The binder covers a stretch of β-strands and adjoining loops on a DUF503 domain-containing protein from a Chloroflexota bacterium. This surface combines a leucine and phenylalanine patch with exposed backbone and many charged side chains. The binder is a 114-residue nanobody (VHH), numbered sequentially along its chain, as is the target. All structures and binding effects described here are computed, not measured.

Target sequence: MTVVTVLTVELLIFESASLKDKRSVVRSVLQRTRNKFGVAAAEVDDQDDRTRAKLAFAAISSDSQISHANAQKVIEFLERERLDCQLGEVSTETFSL

Starting nanobody: QVQLVETGGGLVQPGGSLRLSCTASGFIPSKDTLTWYRQAPGKQRELVAVIQVLSGKTNYTDSVRGRFTISRDNTKNMVYLQMNSLKPEDTAVYYCNVSSSKSWGQGTQVTVSS

Predicted complex (target, then binder):
């Protein structure tokens, strides 16, 4: 059984002076979440807005508890880590394939 | 879709106070985040304040922390920005917004001048 949990998060970025500054924050978040949790990660909306970003993460497993737990770890990391941004909207959805 | 209208701007002296209001038409999902932005003449729009709809958690840009308070009235579908100890640097058009919206209202002008 293939189970995927998709996590979508909004990042709100205070004091961003340029789109370059925003992209540096986003790149760091994506790289660190990939490295730490082994999830697929991408910016999926608001690429041209220096004050916000929409990110998506995907955790894949044969077990829905593991898939959901991995997505939850990403949420906890984003909430606890000092990332030069504020976590906004968060949503999850789990799919059996 | 949610339509947002900002009111409450005006001319005030330094050290004065204003309360901005944002009236929302339509449904605001509980997962959304409500925001205030501002844009001074010749500058880019900047994020000022955030409130998460479900948790009520707030955050602010450093230059307004301790002076501005974002709040929400679920019964009237309204968002407020209480602005105290206003400075000339707070002069801007203020906009409210909701997560995932790419459209902006007309905003409300705040001018802090002696």
């Amino acid at each position: 059984m293939t189970v995927v949990t998709v996590l979508t998060v909004e990042l709100l970025i205070f004091e961003s002076a340029s789109l370059k500054d925003k992209r540096s924050v986003v790149r760091s978040v994506l790289q660190r979440t990939r490295n730490k949790f082994g999830v697929a990660a991408a910016e999926v909306d608001d690429q041209d807005d220096r004050t916000r970003a929409k990110l998506a993460f995907a955790a894949i497993s044969s077990d829905s508890q593991i898939s959901h737990a991995n997505a939850q770890k990403v949420i906890e990391f984003l909430e606890r880590e000092r990332l030069d941004c504020q976590l906004g909207e968060v949503s999850t959805e789990t799919f059996s394939l | 879709q949610v339509q947002l209208v900002e009111t409450g701007g005006g001319l005030v002296q330094p050290g004065g106070s204003l309360r901005l209001s944002c009236t929302a038409s339509g449904f605001i999902p509980s997962k959304d985040t409500l925001t205030w932005y501002r844009q001074a003449p010749g500058k880019q729009r900047e994020l000022v304040a955030v409130i998460q709809v479900l948790s009520g958690k707030t955050n602010y840009t450093d230059s307004v922390r301790g002076r501005f308070t974002i709040s929400r009235d679920n019964t009237k579908n309204m968002v407020y920005l209480q602005m105290n100890s206003l400075k000339p640097e707070d002069t801007a058009v203020y906009y409210c917004n909701v997560s995932s919206s790419k459209s902006w209202g007309q905003g409300t002008q705040v001018t802090v001048s002696s």

At the outset, the nanobody's Leu47 and Val50 rest against target Leu12 and Phe14, while its framework reaches target Glu15, Arg50 and Thr51. CDR1 meets target Glu89, CDR2 meets Gln86 and Leu87, and CDR3 meets Asp45 and Arg52. Each variant is built on and compared with the current lead, initially this starting design. Mutations always refer to the nanobody.

## Variant 1: S100K

S100K is predicted to impair binding severely. Ser100 in CDR3 only grazes target Glu10 and Arg52, and the lysine variant has no reliable pose. A long cation near Arg52 may be unwelcome, but there are no new contacts to confirm that.

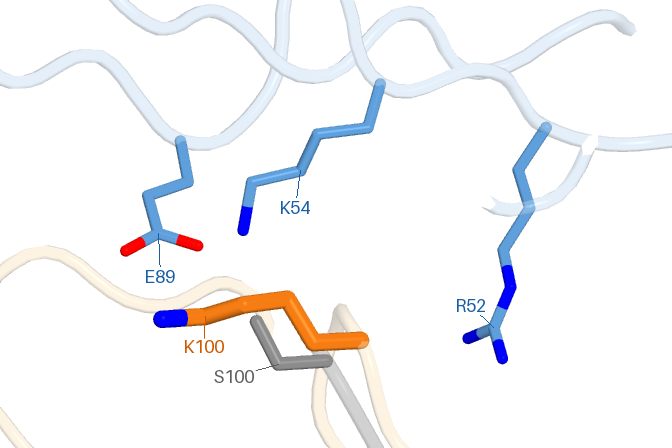
S100K laid onto the lead's pose near target Arg52, Lys54 and Glu89, with the old side chain gray, the new one orange and target residues blue. Each close-up shows one of several predicted models, with close polar atoms joined by dashes; the text follows the consensus of the predictions, so the two can differ.

## Variant 2: S100M and K102R

With S100M and K102R, predicted affinity falls. Met100 lies against target Glu10, Lys54 and Glu89, and its backbone hydrogen-bonds to Glu10. Arg102 extends the lysine's salt bridge with target Asp45 to Asp46, but brings positive charge close to Arg52. Nanobody Lys31 also loses its salt bridge to Glu89. These costs may outweigh the added contacts, though neither mutation can be singled out.

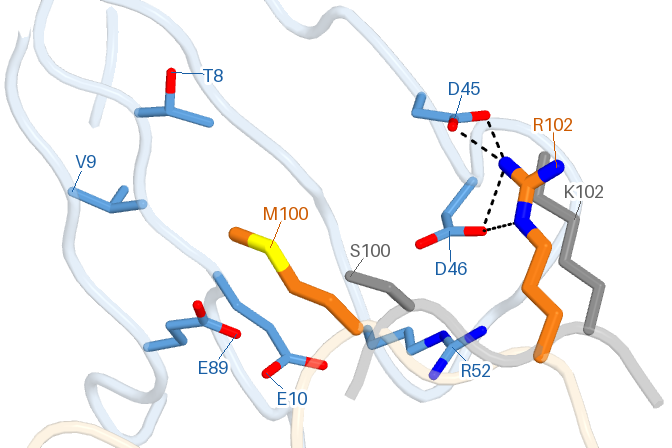
S100M and K102R with target residues including Glu10, Asp45, Asp46, Arg52 and Glu89.

## Variant 3: T33L

T33L gives a predicted loss. In CDR1, Thr33 hydrogen-bonds to the backbone of target Glu89, whereas leucine can only pack, here against Leu12 and Gly88. Some contacts form elsewhere, but the Lys31 salt bridge goes, as do the nanobody's Val50 contact with Leu12 and its Gln52 bond to Leu87. The larger side chain probably crowds its neighbours.

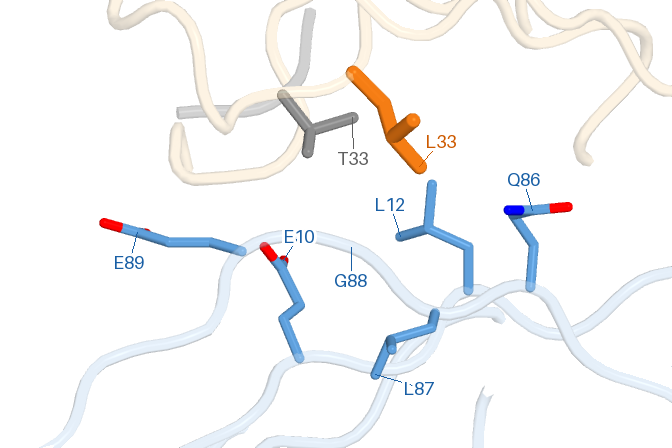
T33L beside target Glu10, Leu12 and the Gln86 to Glu89 stretch.

## Variant 4: K31S and N59V

Together, K31S and N59V are predicted to destabilize the complex greatly. Serine cannot supply Lys31's salt bridge to target Glu89, and valine cannot supply the hydrogen bond from Asn59, in CDR2, to target Gln86. No dependable pose emerges, and this pair alone cannot show which change matters more.

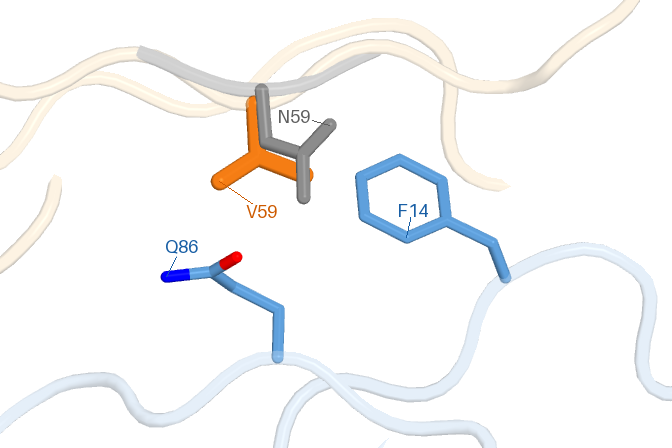
N59V placed on the lead's pose, next to target Phe14 and Gln86.

## Variant 5: S101T

Predicted binding is essentially unchanged by S101T. Both serine and threonine at this CDR3 position hydrogen-bond to target Arg52 through their backbone, which likely explains why an extra methyl group matters so little. The lead keeps its serine.

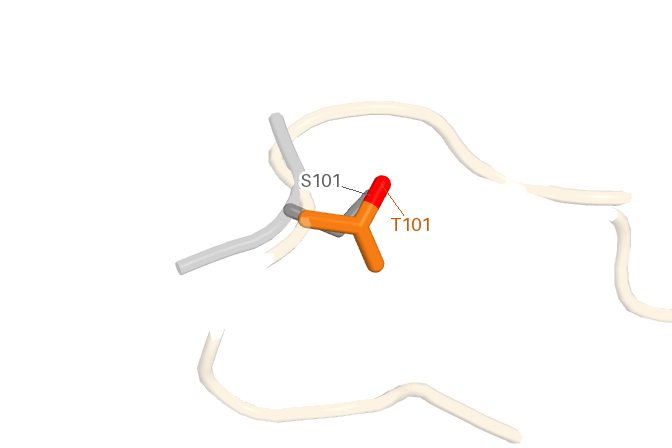
S101T, with no target residue near enough to be drawn.

## Variant 6: N59S and S100T

Combining N59S with S100T brings a large predicted loss. Asn59 touches target Phe14 and hydrogen-bonds to Gln86, and serine may be too short to do both. Threonine adds a branch where Ser100 has little contact. With the pose uncertain, either could be responsible.

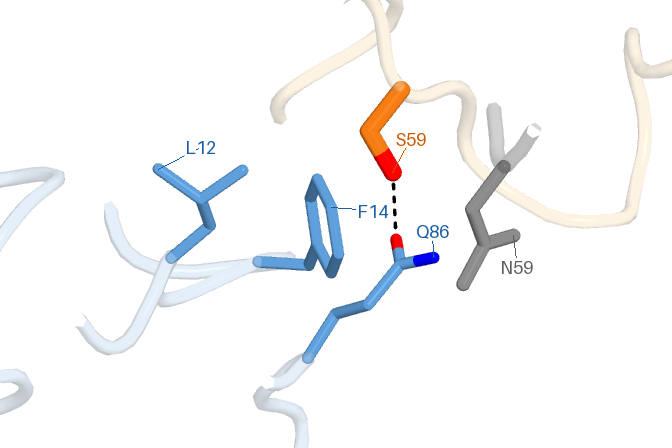
N59S with target Leu12, Phe14 and Gln86.

## Variant 7: D32N and Q52F

Predicted binding is reduced with D32N and Q52F. Asn32 removes a negative charge near target Glu89, which looks helpful in principle. Phe52 lies across target Gln86, Leu87 and Gly88, but gives up the glutamine's hydrogen bond to the Leu87 backbone. Nanobody Ser99 gains a bond to Glu89 while Lys31 loses its salt bridge. The exposed backbone may prefer a polar partner, though the mutations are not separated here.

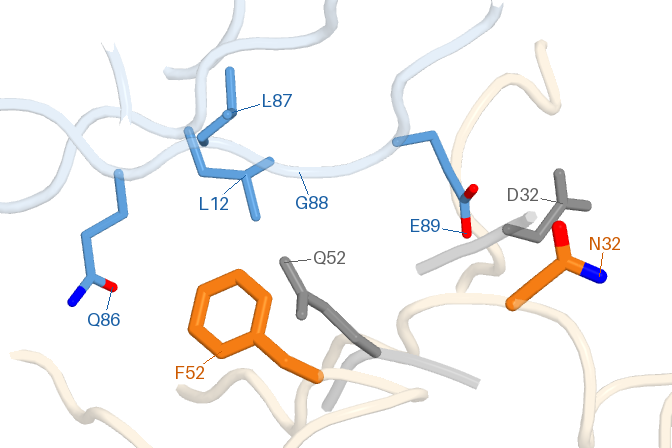
Q52F and D32N near target Leu12 and Gln86 to Glu89.

## Variant 8: T35I and S101P

Predicted affinity falls steeply with T35I and S101P. Ile35 in CDR1 packs against target Leu12, which the threonine only brushes. Pro101 still touches target Arg52 but loses the backbone hydrogen bond, and neighbouring Lys102 loses its salt bridge to Asp45. Proline's rigid ring may distort CDR3, although a contribution from Ile35 cannot be excluded.

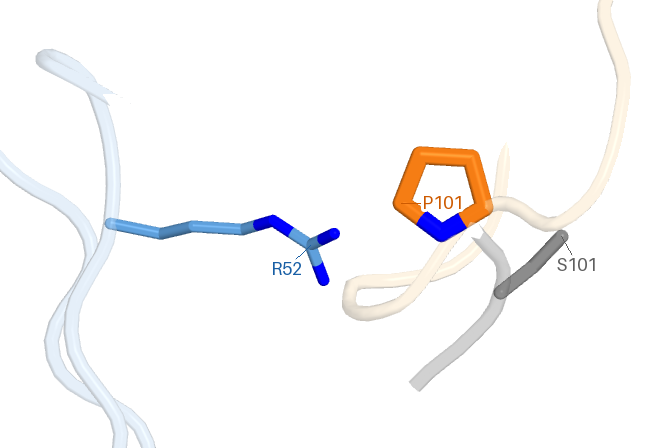
S101P beside target Arg52.

## Variant 9: N59V

N59V alone is predicted to impair binding heavily, again leaving no trustworthy pose. It is therefore enough to account for the result of variant 4, which says little about K31S. Short, branched valine probably cannot replace asparagine's contact with target Phe14 and hydrogen bond to Gln86.

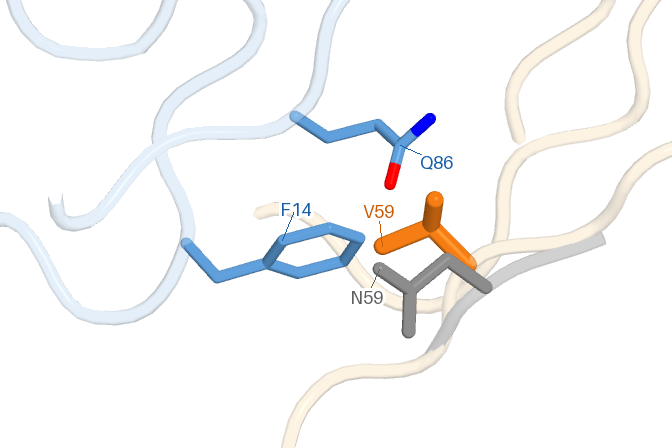
N59V overlaid on the lead's pose by target Phe14 and Gln86.

## Variant 10: N59H

N59H is predicted to improve binding. Like asparagine, histidine packs against target Phe14 and Gln86 and hydrogen-bonds to the latter. Its flat ring may suit the phenylalanine better while still offering a polar nitrogen. Elsewhere, nanobody Thr33 gains a hydrogen bond to target Glu10 and Leu47 reaches Thr51, while Asp62 stops packing against Glu15. This variant becomes the current lead.

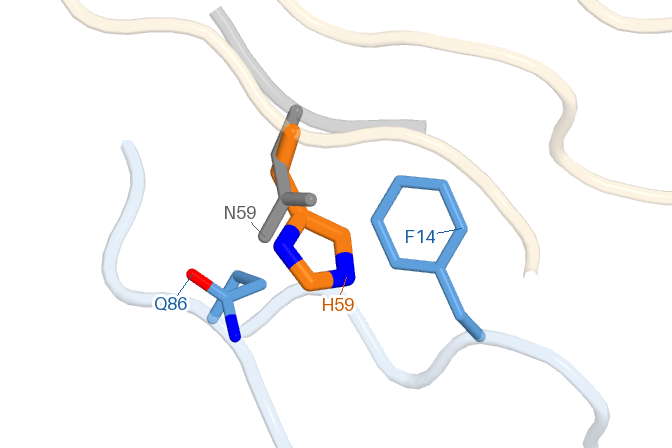
N59H with target Phe14 and Gln86.

## Variant 11: S99R

On the new lead, S99R produces a large predicted loss. Ser99 in CDR3 sits at the margins of target Glu10, Arg52 and Glu89. The glutamates might seem to invite an arginine, yet the variant has no convincing pose. Lack of room is a plausible, unconfirmed reason.

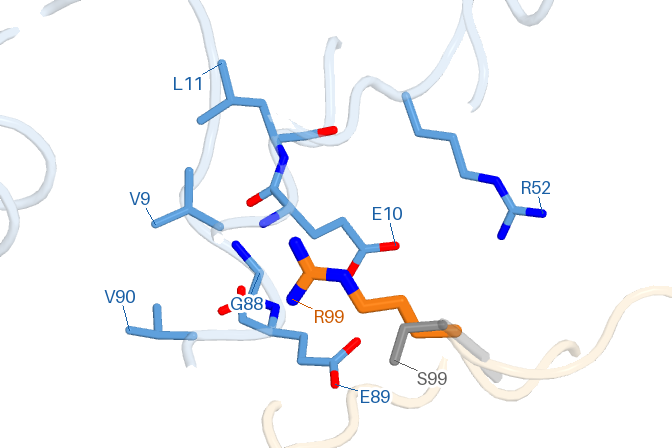
S99R set onto the lead's pose among target residues including Glu10, Arg52 and Glu89.

## Variant 12: K102Y

K102Y is predicted to destabilize the complex markedly. In the current lead, Lys102 forms salt bridges with target Asp45 and Asp46, which neutral tyrosine cannot reproduce. The new pose is unreliable, but the outcome suggests that this acidic spot needs a positive partner.

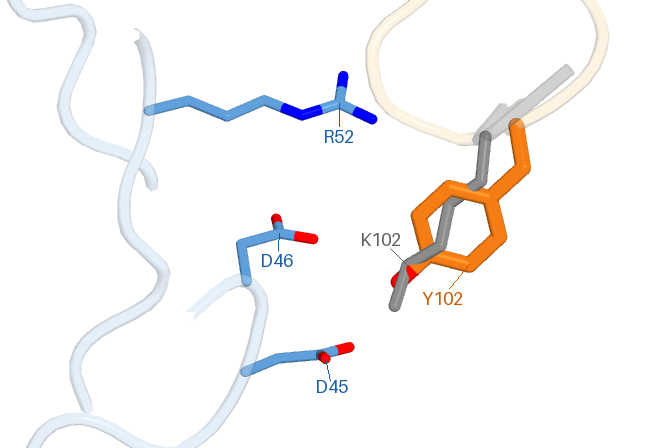
K102Y superimposed on the lead's pose near target Asp45, Asp46 and Arg52.

## Variant 13: Q52S

With Q52S, predicted binding is reduced. Ser52 hydrogen-bonds to target Glu89 instead of the Leu87 backbone, and the nanobody shifts. Its Thr35 and Tyr37 gain bonds to target Arg52, but Thr33 leaves Gly88 and Val50 leaves Phe14. Taken with variant 7, this suggests that glutamine's reach and polar tip both help seat CDR2.

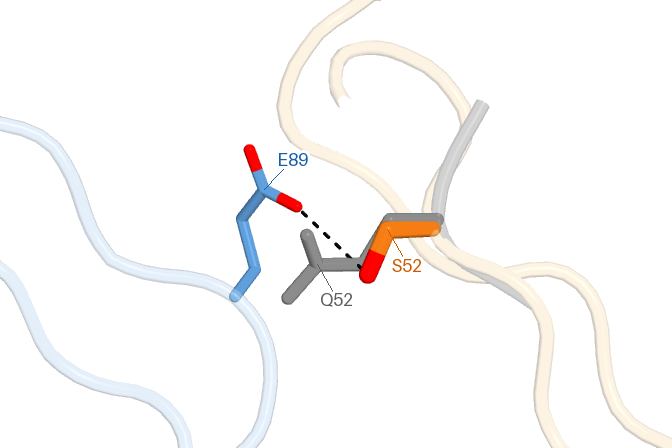
Q52S near target Glu89, with the previous binder laid onto the new pose.

## Variant 14: K31Q and S101R

K31Q plus S101R makes predicted affinity fall sharply. Glutamine removes the charge that pairs with target Glu89, while arginine adds a bulky cation where the binder's backbone meets target Arg52. Both are plausible liabilities, and without a credible pose they cannot be told apart.

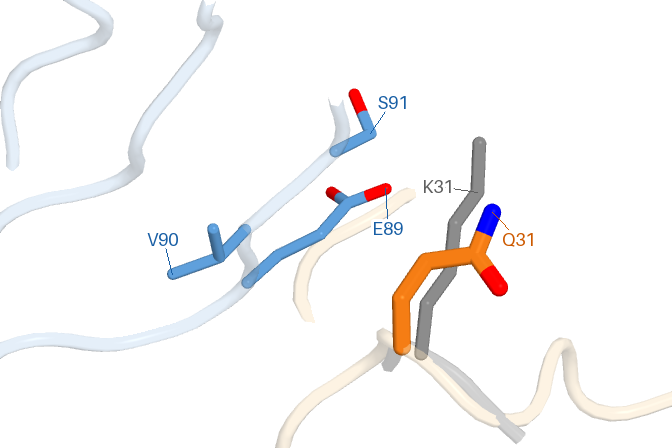
K31Q mapped onto the lead's pose beside target Glu89, Val90 and Ser91.

## Variant 15: D32N and T33A

D32N with T33A yields a predicted gain. Asn32 only skims target Glu89, without the aspartate's charge repulsion. Ala33 gives up the threonine's hydrogen bond to target Glu10 but stays against Gly88, and nanobody Lys31 gains a backbone-to-backbone hydrogen bond with target Val90.

Less charge and less bulk may let CDR1 settle against the strand, consistent with the loss seen for T33L. Neither mutation is tested alone, however, and D32N also appears in the weaker-ranked variant 7. Both are carried forward with His59 as the current lead.

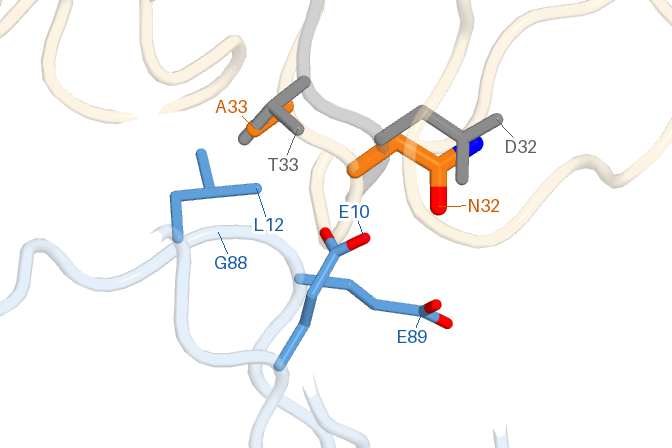
T33A and D32N with target Glu10, Leu12, Gly88 and Glu89.

## Variant 16: H59L

H59L is predicted to impair binding substantially. Leu59 packs against target Leu12, Phe14 and Thr51, but in a different pose and without histidine's bond to Gln86. As with valine, hydrophobic character alone seems insufficient, and the polar contact may help fix the nanobody's orientation.

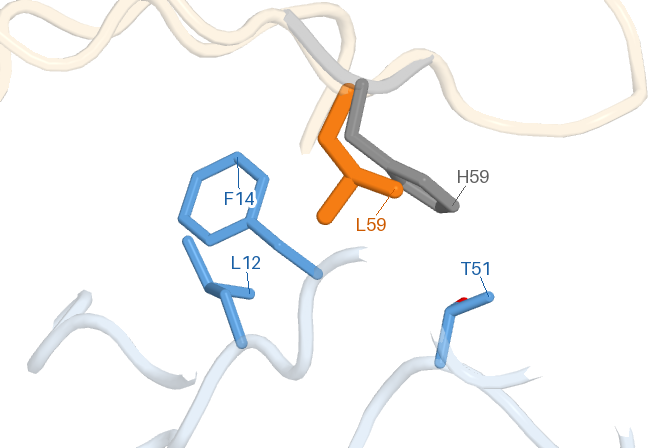
H59L with target Leu12, Phe14 and Thr51, the previous binder laid onto the new pose.

## Variant 17: S100E and K102Y

Predicted binding is greatly reduced by S100E and K102Y. In this lead, Ser100 hydrogen-bonds to target Glu10 through both backbone and side chain. Glu100 keeps the backbone bond and forms a salt bridge with target Lys54, but sits close to the like-charged Glu89. Tyr102 hydrogen-bonds to target Asp46 and packs there and on Arg52, giving up the salt bridge to Asp45. Since K102Y alone already gives a large predicted loss, the glutamate's own effect is unclear.

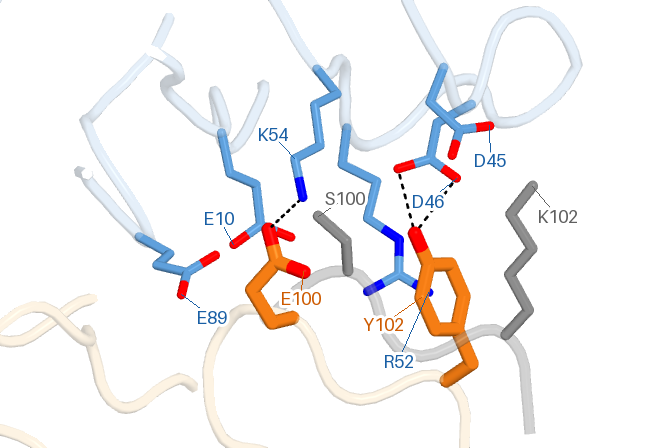
S100E and K102Y among target Glu10, Asp45, Asp46, Arg52, Lys54 and Glu89.

## Variant 18: S99N

S99N brings a steep predicted loss. Ser99 now packs against target Glu89, whereas asparagine makes no persistent target contact. Nanobody Lys31 also loses its packing and salt bridge with Glu89 and its backbone bond to Val90. Position 99 in CDR3 thus appears to influence how CDR1 sits.

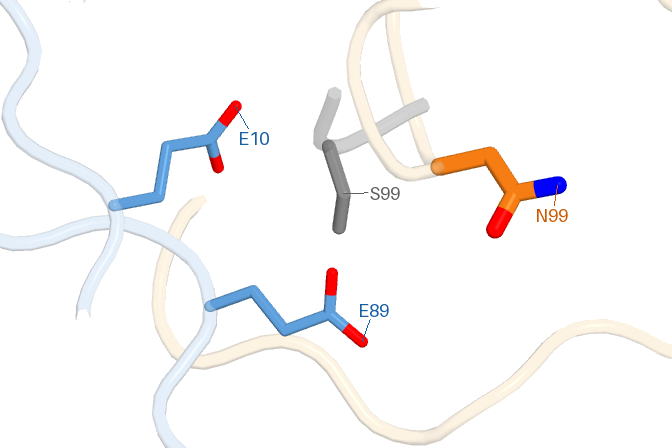
S99N near target Glu10 and Glu89.

## Variant 19: S99G

Predicted affinity drops a long way with S99G. Glycine makes only glancing contact with target Glu10, Leu12 and Glu89. Nanobody Ser100 gains packing on Glu10, but Lys31 again loses its packing on Glu89 and its bond to Val90. Since larger and smaller replacements both fare poorly, serine's particular size or hydroxyl probably helps organize this corner.

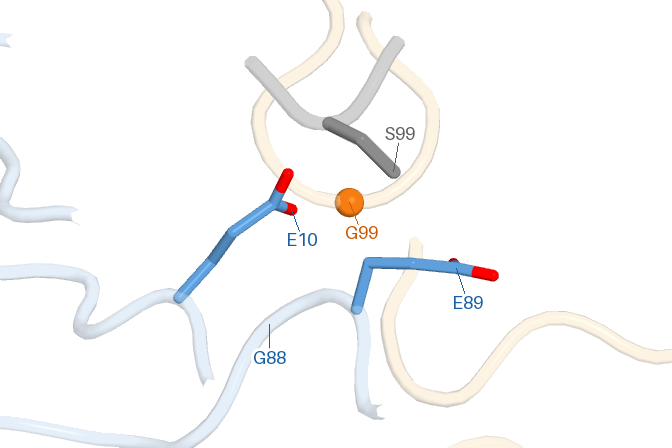
S99G with target Glu10, Gly88 and Glu89.

## What the predictions favor

The best design overall is variant 15, carrying D32N, T33A and N59H. Its modelled interface is confident, and its predicted binding is much improved over the start.

Final nanobody: QVQLVETGGGLVQPGGSLRLSCTASGFIPSKNALTWYRQAPGKQRELVAVIQVLSGKTHYTDSVRGRFTISRDNTKNMVYLQMNSLKPEDTAVYYCNVSSSKSWGQGTQVTVSS

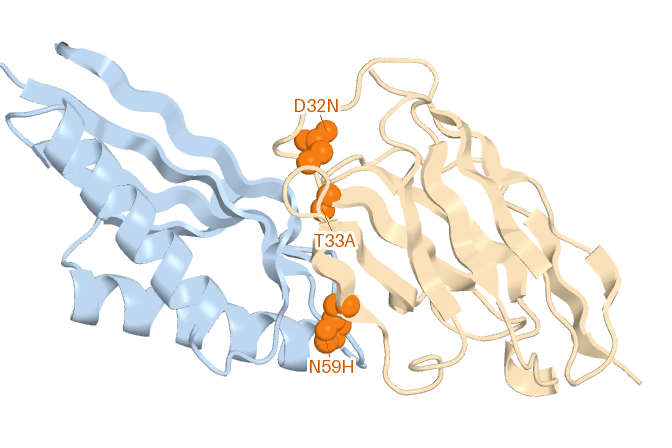
The whole final complex, with the target pale blue, the binder pale orange and the side chains that differ from the start as orange spheres.

Along the target's Gln86 to Val90 strand, the predictions favor a close fit with well-placed polar groups. Binder position 59 does best with histidine, which touches Phe14 and hydrogen-bonds to Gln86, and position 52 with glutamine, which reaches the Leu87 backbone. Neutral Asn32 and small Ala33 are favored as a pair. Lys31 pairs with Glu89 and bonds to Val90, though it is never mutated alone.

In CDR3, the predictions favor serine at 99 and 100, near target Glu89 and Glu10, serine or threonine at 101 for the backbone bond to Arg52, and lysine at 102 facing Asp45. The binder's Leu47 and Val50 cover the Leu12 and Phe14 patch, while its Tyr37, Gln44, Arg45, Thr61 and Asp62 hydrogen-bond to the target's loops. These supporting positions are untested.

The changes to avoid are aliphatic residues at 59, extra bulk at 33, replacements for Gln52 or Ser99, long cations at 99 or 100, and loss of the charge at 102. On this surface, added packing repeatedly fails to make up, in the predictions, for a lost salt bridge or a lost hydrogen bond to the target's strand.